User: The target is a bacterial SpoU-type tRNA/rRNA methyltransferase domain protein. Its site mixes nonpolar side chains with charged ones across helices and loops, so a binder must cover greasy surface without burying unpaired charges. The starting design is an 85-residue helical minibinder.

Target: MIVIAHHIRSLHNVGSIFRSCDVFGVEKLYLSGITGVPPRKEIAKVALGSEHRVVWEHVDEILELIGQLRIDGYRIVALENGVGAQPIDVLEKWEQVVLILGNEVEGIAPAILDQCDARVEIAMPGRKQSLNVSVATGIALFALTRRPG

Starting binder: MSKEEYQAMLQILKILKKELKEILSGGKLSPEDIKKAEEIFREIIRIVMEIGKSGMSSEELDDLLNQLHEALLRFGELVKKAENN

Here is the predicted structure of the unmutated complex.
Amino acid sequence: MIVIAHHIRSLHNVGSIFRSCDVFGVEKLYLSGITGVPPRKEIAKVALGSEHRVVWEHVDEILELIGQLRIDGYRIVALENGVGAQPIDVLEKWEQVVLILGNEVEGIAPAILDQCDARVEIAMPGRKQSLNVSVATGIALFALTRRPG
Amino acid sequence: MSKEEYQAMLQILKILKKELKEILSGGKLSPEDIKKAEEIFREIIRIVMEIGKSGMSSEELDDLLNQLHEALLRFGELVKKAENN
Repeated sequence: MIVIAHHIRSLHNVGSIFRSCDVFGVEKLYLSGITGVPPRKEIAKVALGSEHRVVWEHVDEILELIGQLRIDGYRIVALENGVGAQPIDVLEKWEQVVLILGNEVEGIAPAILDQCDARVEIAMPGRKQSLNVSVATGIALFALTRRPG
Repeated sequence: MSKEEYQAMLQILKILKKELKEILSGGKLSPEDIKKAEEIFREIIRIVMEIGKSGMSSEELDDLLNQLHEALLRFGELVKKAENN
């Protein structure tokens, strides 16, 4: 499992994403675009040391990264609600997944979505708006890394 | 609750049940950590059942989802601990 945190605005959310990646054994976390990187006090306050355990890297060009990961055999999945999004359990049998997280306000740009093999969402009762990205990431990583046997 | 929402909740509970069974059968955690895992499992069930209730405000739902996220992290730490032992 690989995670790409693209255009994450909040350093609090970055720290929370690090913590989820650490707990669920994410192979690598890419921080792309405007996403802040360690060391930052606000990241460290929330990440609680996970920023030192998770293998991470900043990248400038997300589309180039996606292309390389596809060559390496990964399937590319966008975590985003909306038209065309599927429930996360459709990935139950997928191996070598890259999970792309998007901007808290604008989501994931169409050019990136066009490169994805699937769009998945965390459906919640009575909620039409997107979940906080860090919360959605934690739930998604739990479901994808701890699949039913 | 919609069919999709119901399936998402069932998926979470199914995974938790599997992981708890493995922890209990593996002998890799202390009795104290096993007790914690069982308590967290019951807490997650309670939270999922509360999320399924109608009439909830957006703020109440956000609070429950934050609680769910934290409980999943605490449970995952125990699973990781069991796997490393």

Reply: Every structure and outcome here is a computed prediction, untested by experiment. Each mutant is built on and compared with the baseline, the best design so far.

User: Binder Glu19 forms a salt bridge with target Arg146, and Leu73 rests against target Arg19, Ser20, Val23 and Phe24. Could E19D with L73A weaken the interaction?

Reply: Yes, it likely does. No reliable pose emerges. Shorter side chains may fail to reach these partners, but neither substitution can be singled out.

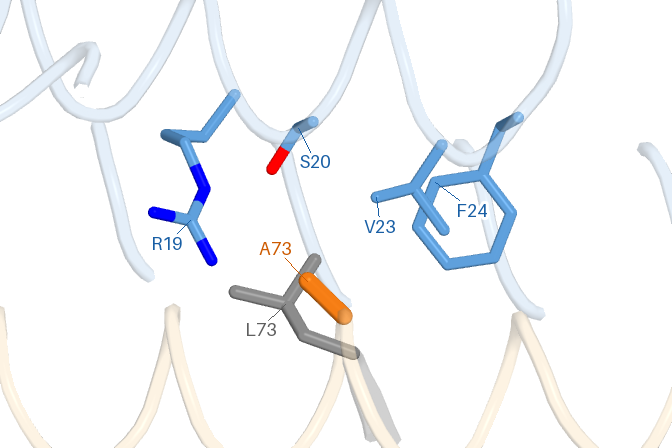
L73A beside target Arg19, Ser20, Val23 and Phe24, with the old side chain gray, the new one orange and target residues blue. Only one of the repeated predictions is pictured each time, with dashes for its possible hydrogen bonds; the text counts only contacts that most of the models share.

User: Binder Ile12 grazes target Ile139 and Phe142, Leu72 packs against both, and Asp62 pairs with target Arg127. What do I12E, D62E and L72V do to binding?

Reply: They are predicted to weaken it, leaving the placement uncertain. A charge beside nonpolar surface, or valine's shorter reach, could be responsible.

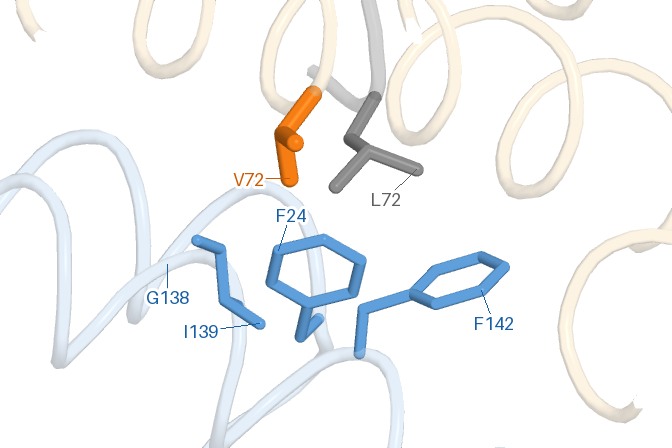
L72V with target Phe24, Gly138, Ile139 and Phe142.

User: Tighter or looser after Q11E, I12A and I15E? Binder Gln11 touches target Asp89 and Pro148, while Ile15 lies against target Phe142, Ala143, Arg146, Arg147 and Pro148.

Reply: Looser, by prediction, with no dependable contacts to inspect. The glutamates may be costly to bury, and Glu11 could repel target Asp89.

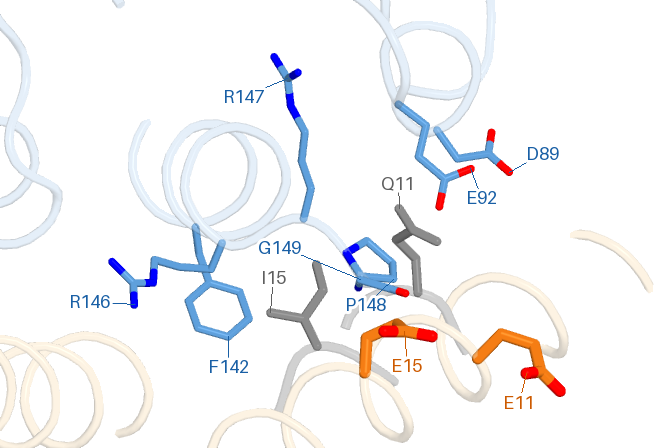
I15E and Q11E laid onto the earlier design's pose, near target Asp89, Phe142, Arg146 and Pro148.

User: Binder Ala8 just brushes target Ala123. Were the binder to carry A8L and I15L, how would it fare?

Reply: Likely worse than the baseline. Both substitutions stay nonpolar, which suggests a problem of shape, though the pose is too uncertain to locate it.

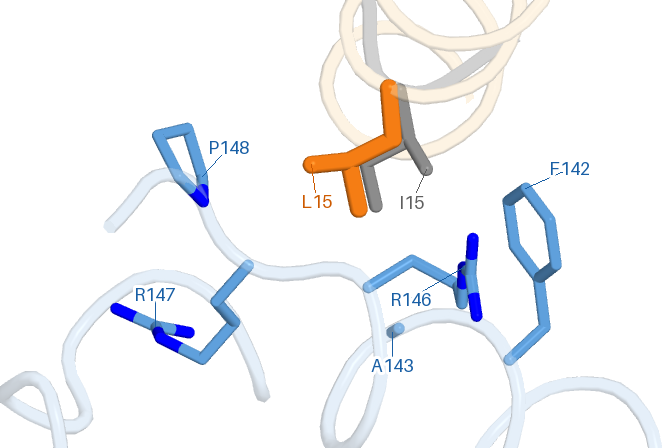
I15L with target Phe142, Ala143, Arg146 and Arg147.

User: Binder Glu5 lies along target Ala123, Met124 and Pro125. Do E5L and L73Q leave binding intact?

Reply: No, they are expected to impair it, and no clear binding mode appears. Glutamine may be too polar for target Val23 and Phe24, although E5L could contribute.

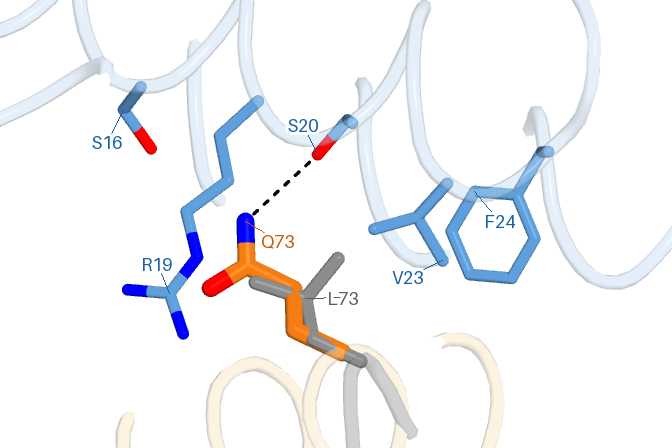
L73Q with target Arg19, Ser20, Val23 and Phe24.

User: Binder Lys18 touches target Pro148 and Gly149. Could K18Y with L73V weaken the interaction?

Reply: Yes, that is the prediction, again without a trustworthy pose. Each mutant replacing Leu73 does worse, hinting that leucine fits well, but each carries a second substitution. The starting design remains the baseline.

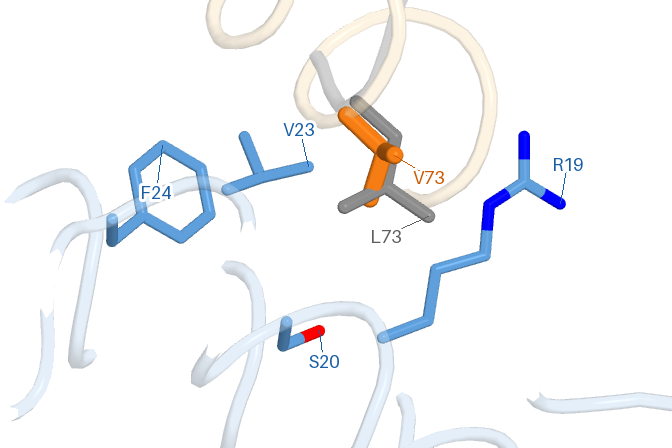
L73V with target Arg19, Ser20, Val23 and Phe24.

User: Binder Leu65, in the third helix, contacts target Met124 and Leu131. What does L65F do to binding?

Reply: It greatly strengthens predicted binding and joins the baseline. Phe65 keeps both contacts and adds target Pro125 and Ile139. The larger ring probably fills a nonpolar hollow between the target's loop and helix more completely.

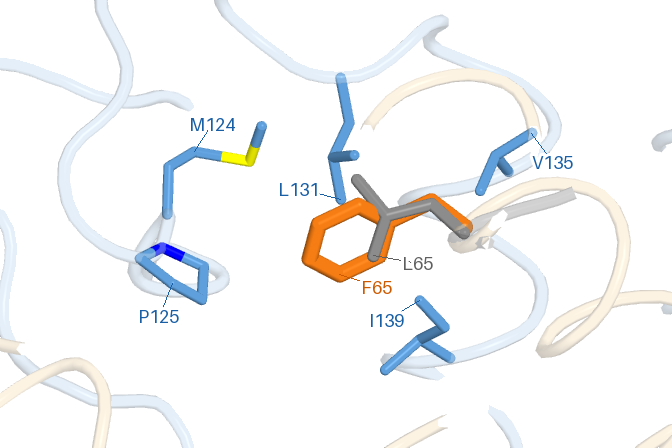
L65F with target Met124, Pro125, Leu131 and Ile139.

User: Binder Gln11, in the first helix, now rests on target Asp89. Tighter or looser after Q11F?

Reply: Much tighter, as modelled, so it is carried forward. Phe11 touches target Asp89, Glu92, Ala143 and Arg147. Binder Lys14 gains a salt bridge to target Glu92, while it and Ile15 leave target Pro148. Charged side chains have hydrocarbon stems, and a broad ring plausibly covers these better than glutamine does.

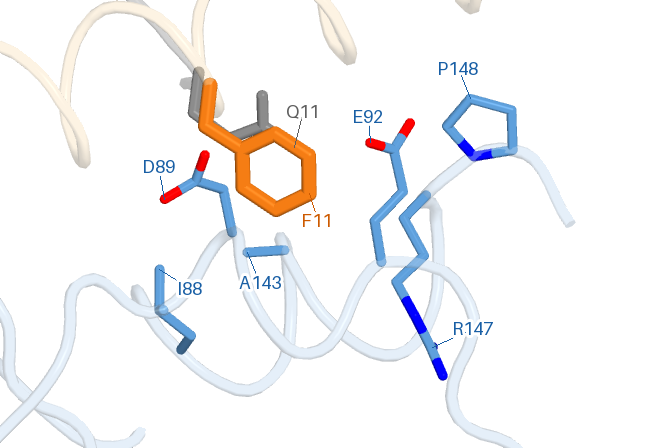
Q11F with target Asp89, Glu92, Ala143 and Arg147.

User: Binder Gln7 touches target Pro87, and Glu83 pairs with target Arg146. How would a mutant carrying Q7M, F11V and E83L fare?

Reply: Likely far worse than the baseline. Met7 and Val11 only graze target Asp89, and Leu83 has no steady partner. Binder Lys14 loses its salt bridge and Lys18 leaves target Pro148. Removing the ring probably hurts, but the lost charge pairs may too.

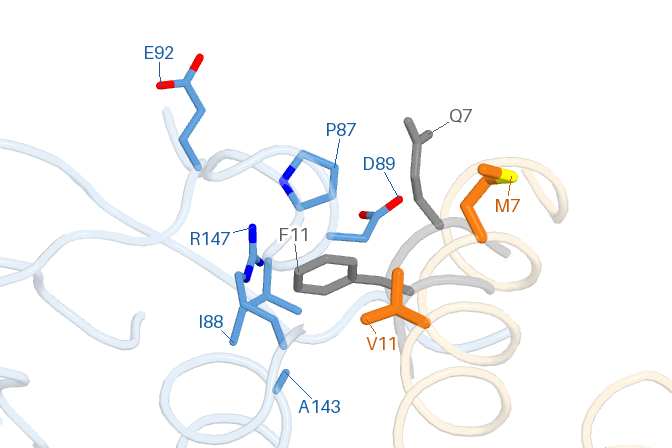
F11V and Q7M with target Pro87, Asp89, Glu92 and Arg147.

User: Binder Glu4 skims target Ala123, Val79 skims target Arg146, and Lys36 has no stable target contact. Do E4K, K36R and V79L leave binding intact?

Reply: Yes, and they should improve it, so all three enter the baseline. Lys4 forms a salt bridge with target Glu121, hydrogen-bonds to the target's Ala85 backbone and touches its Pro87. Leu79 packs against target Arg146, while Arg36 still lacks a partner. Lys4 and Leu79 are the plausible contributors, though neither is tested alone.

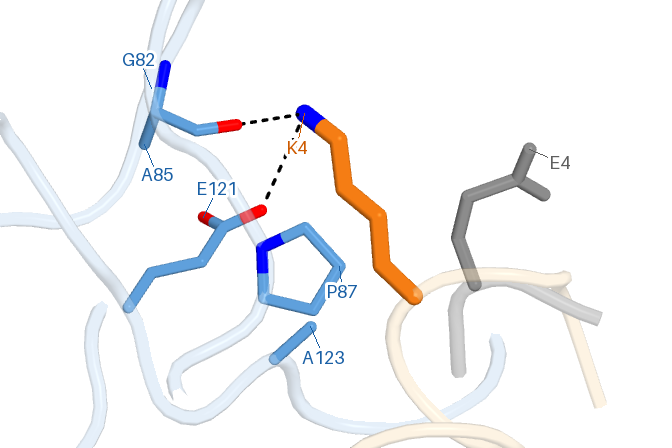
E4K with target Ala85, Pro87 and Glu121.

User: Could K4M with I15Q weaken the interaction? They replace that lysine and the isoleucine lying on target Phe142, Ala143, Arg146 and Arg147.

Reply: Yes, they likely weaken it. Met4 merely brushes target Ala123, Gln15 keeps only target Phe142 and Ala143, and binder Glu19 loses its salt bridge. Both charge pairing and nonpolar coverage seem to suffer.

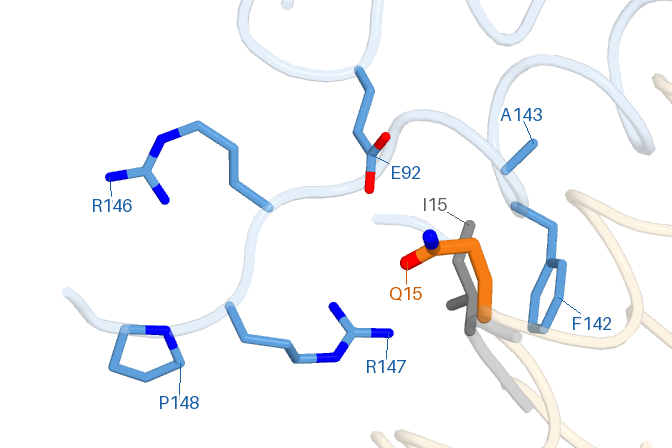
I15Q with target Phe142, Ala143, Arg146 and Arg147.

User: Binder Leu16 touches target Phe142, while Glu19 and Asp62 pair with target Arg146 and Arg127, respectively. What do L16F, E19D and D62N do?

Reply: They weaken computed binding. Phe16 and Asp19 keep their partners, but Asn62 loses the salt bridge and only grazes target Met124 and Leu131. Binder Lys18 also comes near target Arg146, a possible repulsion. The cause cannot be pinned to one substitution.

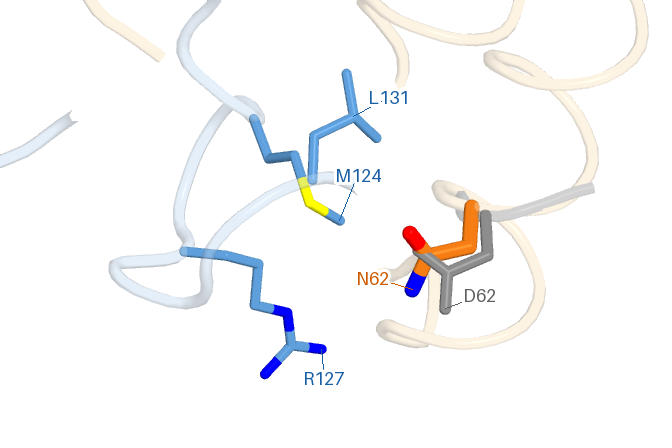
D62N with target Met124, Arg127 and Leu131.

User: Tighter or looser after I15T alone, on the target patch around Phe142 and Ala143?

Reply: Looser, in the prediction. Thr15 trades target Ala143 for Pro148, and binder Lys14 loses its salt bridge, although Lys18 gains a hydrogen bond to the target's Arg147 backbone. The patch appears to prefer isoleucine's larger, wholly nonpolar side chain.

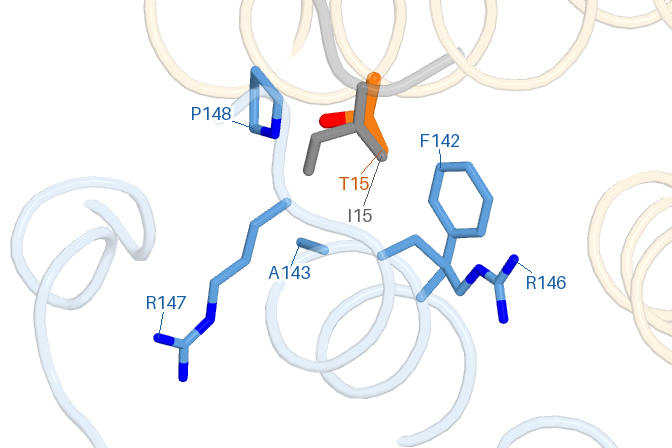
I15T with target Phe142, Ala143, Arg146, Arg147 and Pro148.

User: Binder Glu5 still lies along target Ala123, Met124 and Pro125, and Asp62 still pairs with target Arg127. How would E5A with D62N fare?

Reply: Likely better than the baseline, and both are kept. Ala5 retains target Ala123 and Pro125. Asn62 gives up the salt bridge, but the binder's Met56 backbone hydrogen-bonds to target Arg127, and its Ser58 to target Arg127 and Gln129. These bonds may compensate, and alanine may spare the cost of burying a charge. D62N also occurs in a worse mutant, so its own effect is unclear.

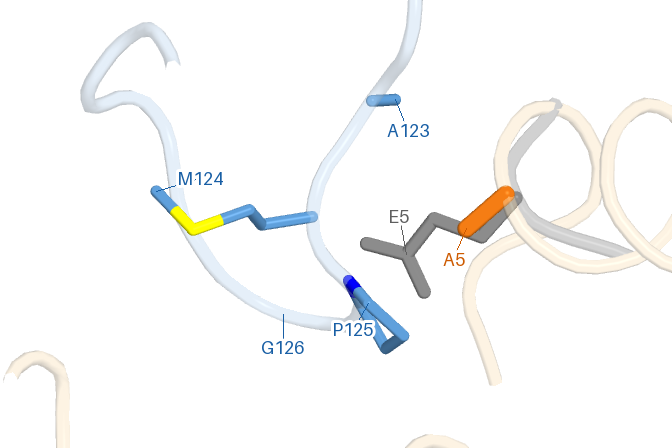
E5A with target Ala123, Met124 and Pro125.

User: Binder Lys18 touches target Pro148, Ser57 grazes target Arg127, and Phe65 now also reaches target Ile122. Do K18E, S57T and F65L leave binding intact?

Reply: No, they are predicted to impair it. Glu18 and Thr57 make no lasting contact, and Leu65 holds only target Met124 and Leu131. This fits the earlier gain from phenylalanine, though the other substitutions may share the blame.

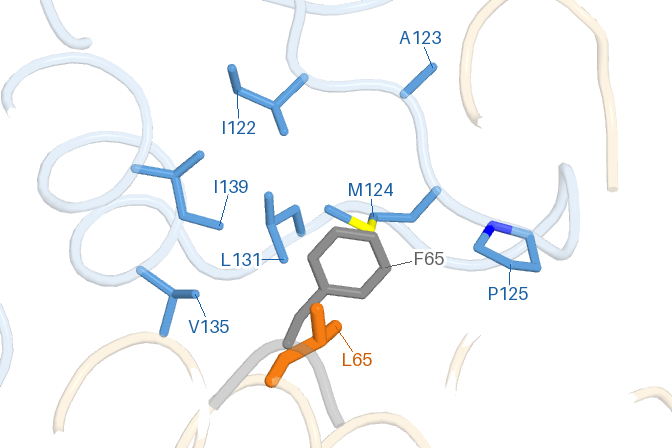
F65L with target Ile122, Met124, Pro125, Leu131 and Ile139.

User: Binder Ser2 brushes target Pro125 and Gly126, Leu16 meets target Phe142, and Leu79 meets target Arg146. Could S2T, L16A and L79I weaken the interaction?

Reply: Unlikely; it should stay similar, and the baseline stands. Thr2 and Ile79 make only light contacts. Ala16 still touches target Phe142, joined by binder Phe75, which may offset the lost bulk.

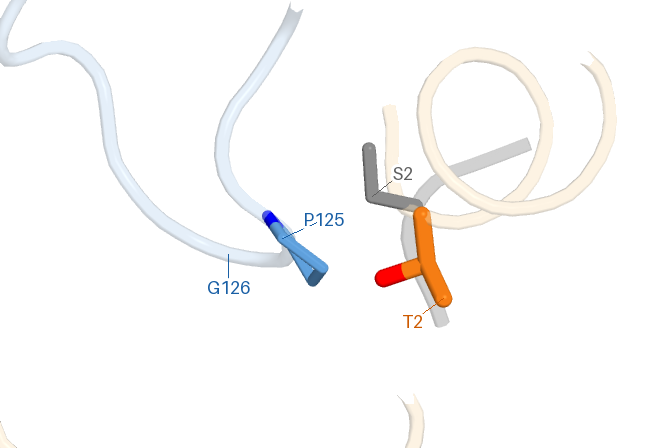
S2T with target Pro125 and Gly126.

User: Binder Ala8 now lightly touches target Ile88. What does A8M do to binding?

Reply: Nothing notable; predicted binding holds steady, and the substitution is not kept. Met8 reaches target Ile122, but binder Gln7 and Ile12 lose packing, so gain and loss may cancel.

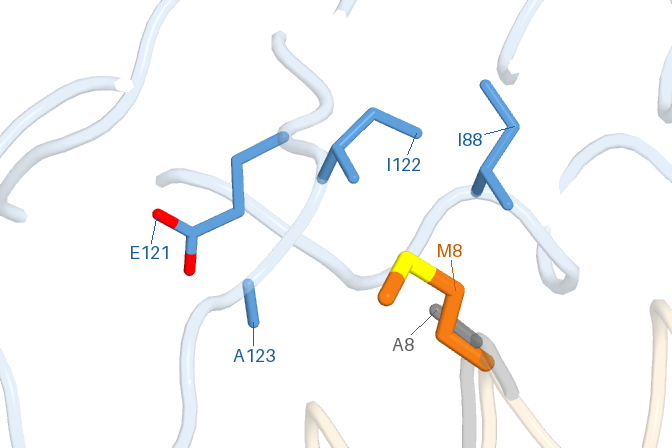
A8M with target Ile88, Glu121, Ile122 and Ala123.

User: Tighter or looser after S2T alone, where the binder's serine skims target Pro125 and Gly126?

Reply: Neither, really, as modelled, so the baseline is unchanged. Thr2 skims the same residues, and an extra methyl at this edge probably buries little.

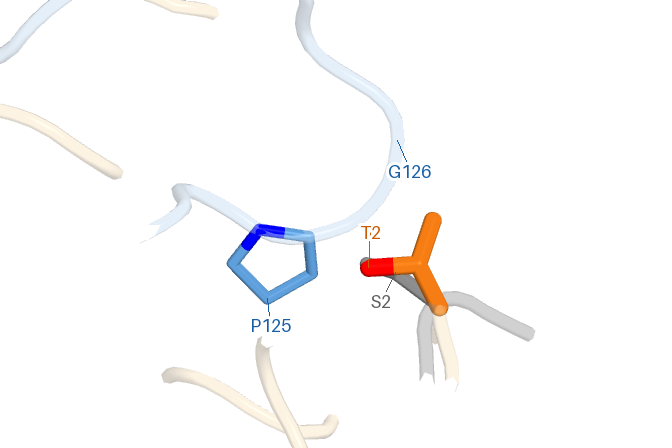
S2T beside target Pro125 and Gly126.

User: Which design comes out best, and what does this target want from a binder?

Reply: The best carries E4K, E5A, Q11F, K36R, D62N, L65F and V79L. It is predicted to bind far better than the start, with a confidently modelled interface.

Final binder: MSKKAYQAMLFILKILKKELKEILSGGKLSPEDIKRAEEIFREIIRIVMEIGKSGMSSEELNDLFNQLHEALLRFGELLKKAENN

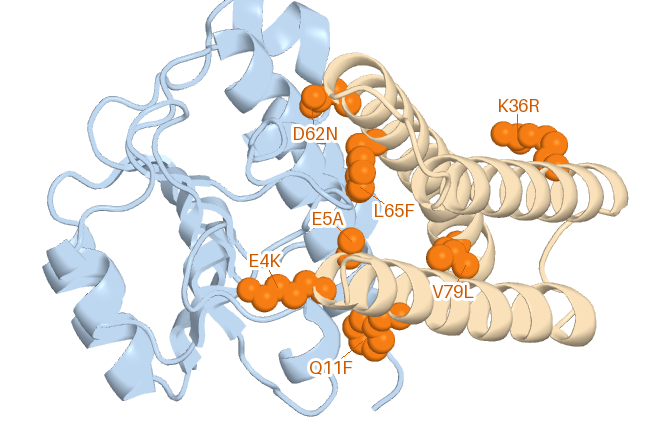
The whole final complex, with the target pale blue, the binder pale orange and side chains that differ from the start as orange spheres.

The predictions most clearly favor aromatic rings at two binder positions: Phe65 among target Ile122, Met124, Pro125, Leu131 and Ile139, and Phe11 across target Ile88, Asp89, Glu92, Ala143 and Arg147. They also favor nonpolar Ile15 against target Phe142 and Ala143. Leu72 and Leu73 look worth keeping, and Ala5 and Leu79 worth adopting, on evidence from combined substitutions only.

Around this core, the favored design pairs binder Lys4 and Lys14 with target Glu121 and Glu92, binder Glu19 and Glu83 with target Arg146, binder Glu70 with target Arg19, and binder Lys80 with target Asp22. Binder His69 hydrogen-bonds to target Ser20, and hydrogen bonds appear to suffice at target Arg127. None of these polar contacts is tested alone.

The predictions argue against shrinking either phenylalanine, putting a polar residue at binder position 15 and, less certainly, shortening Leu73 or making it polar. Extra bulk at binder positions 2 and 8 brings no expected gain.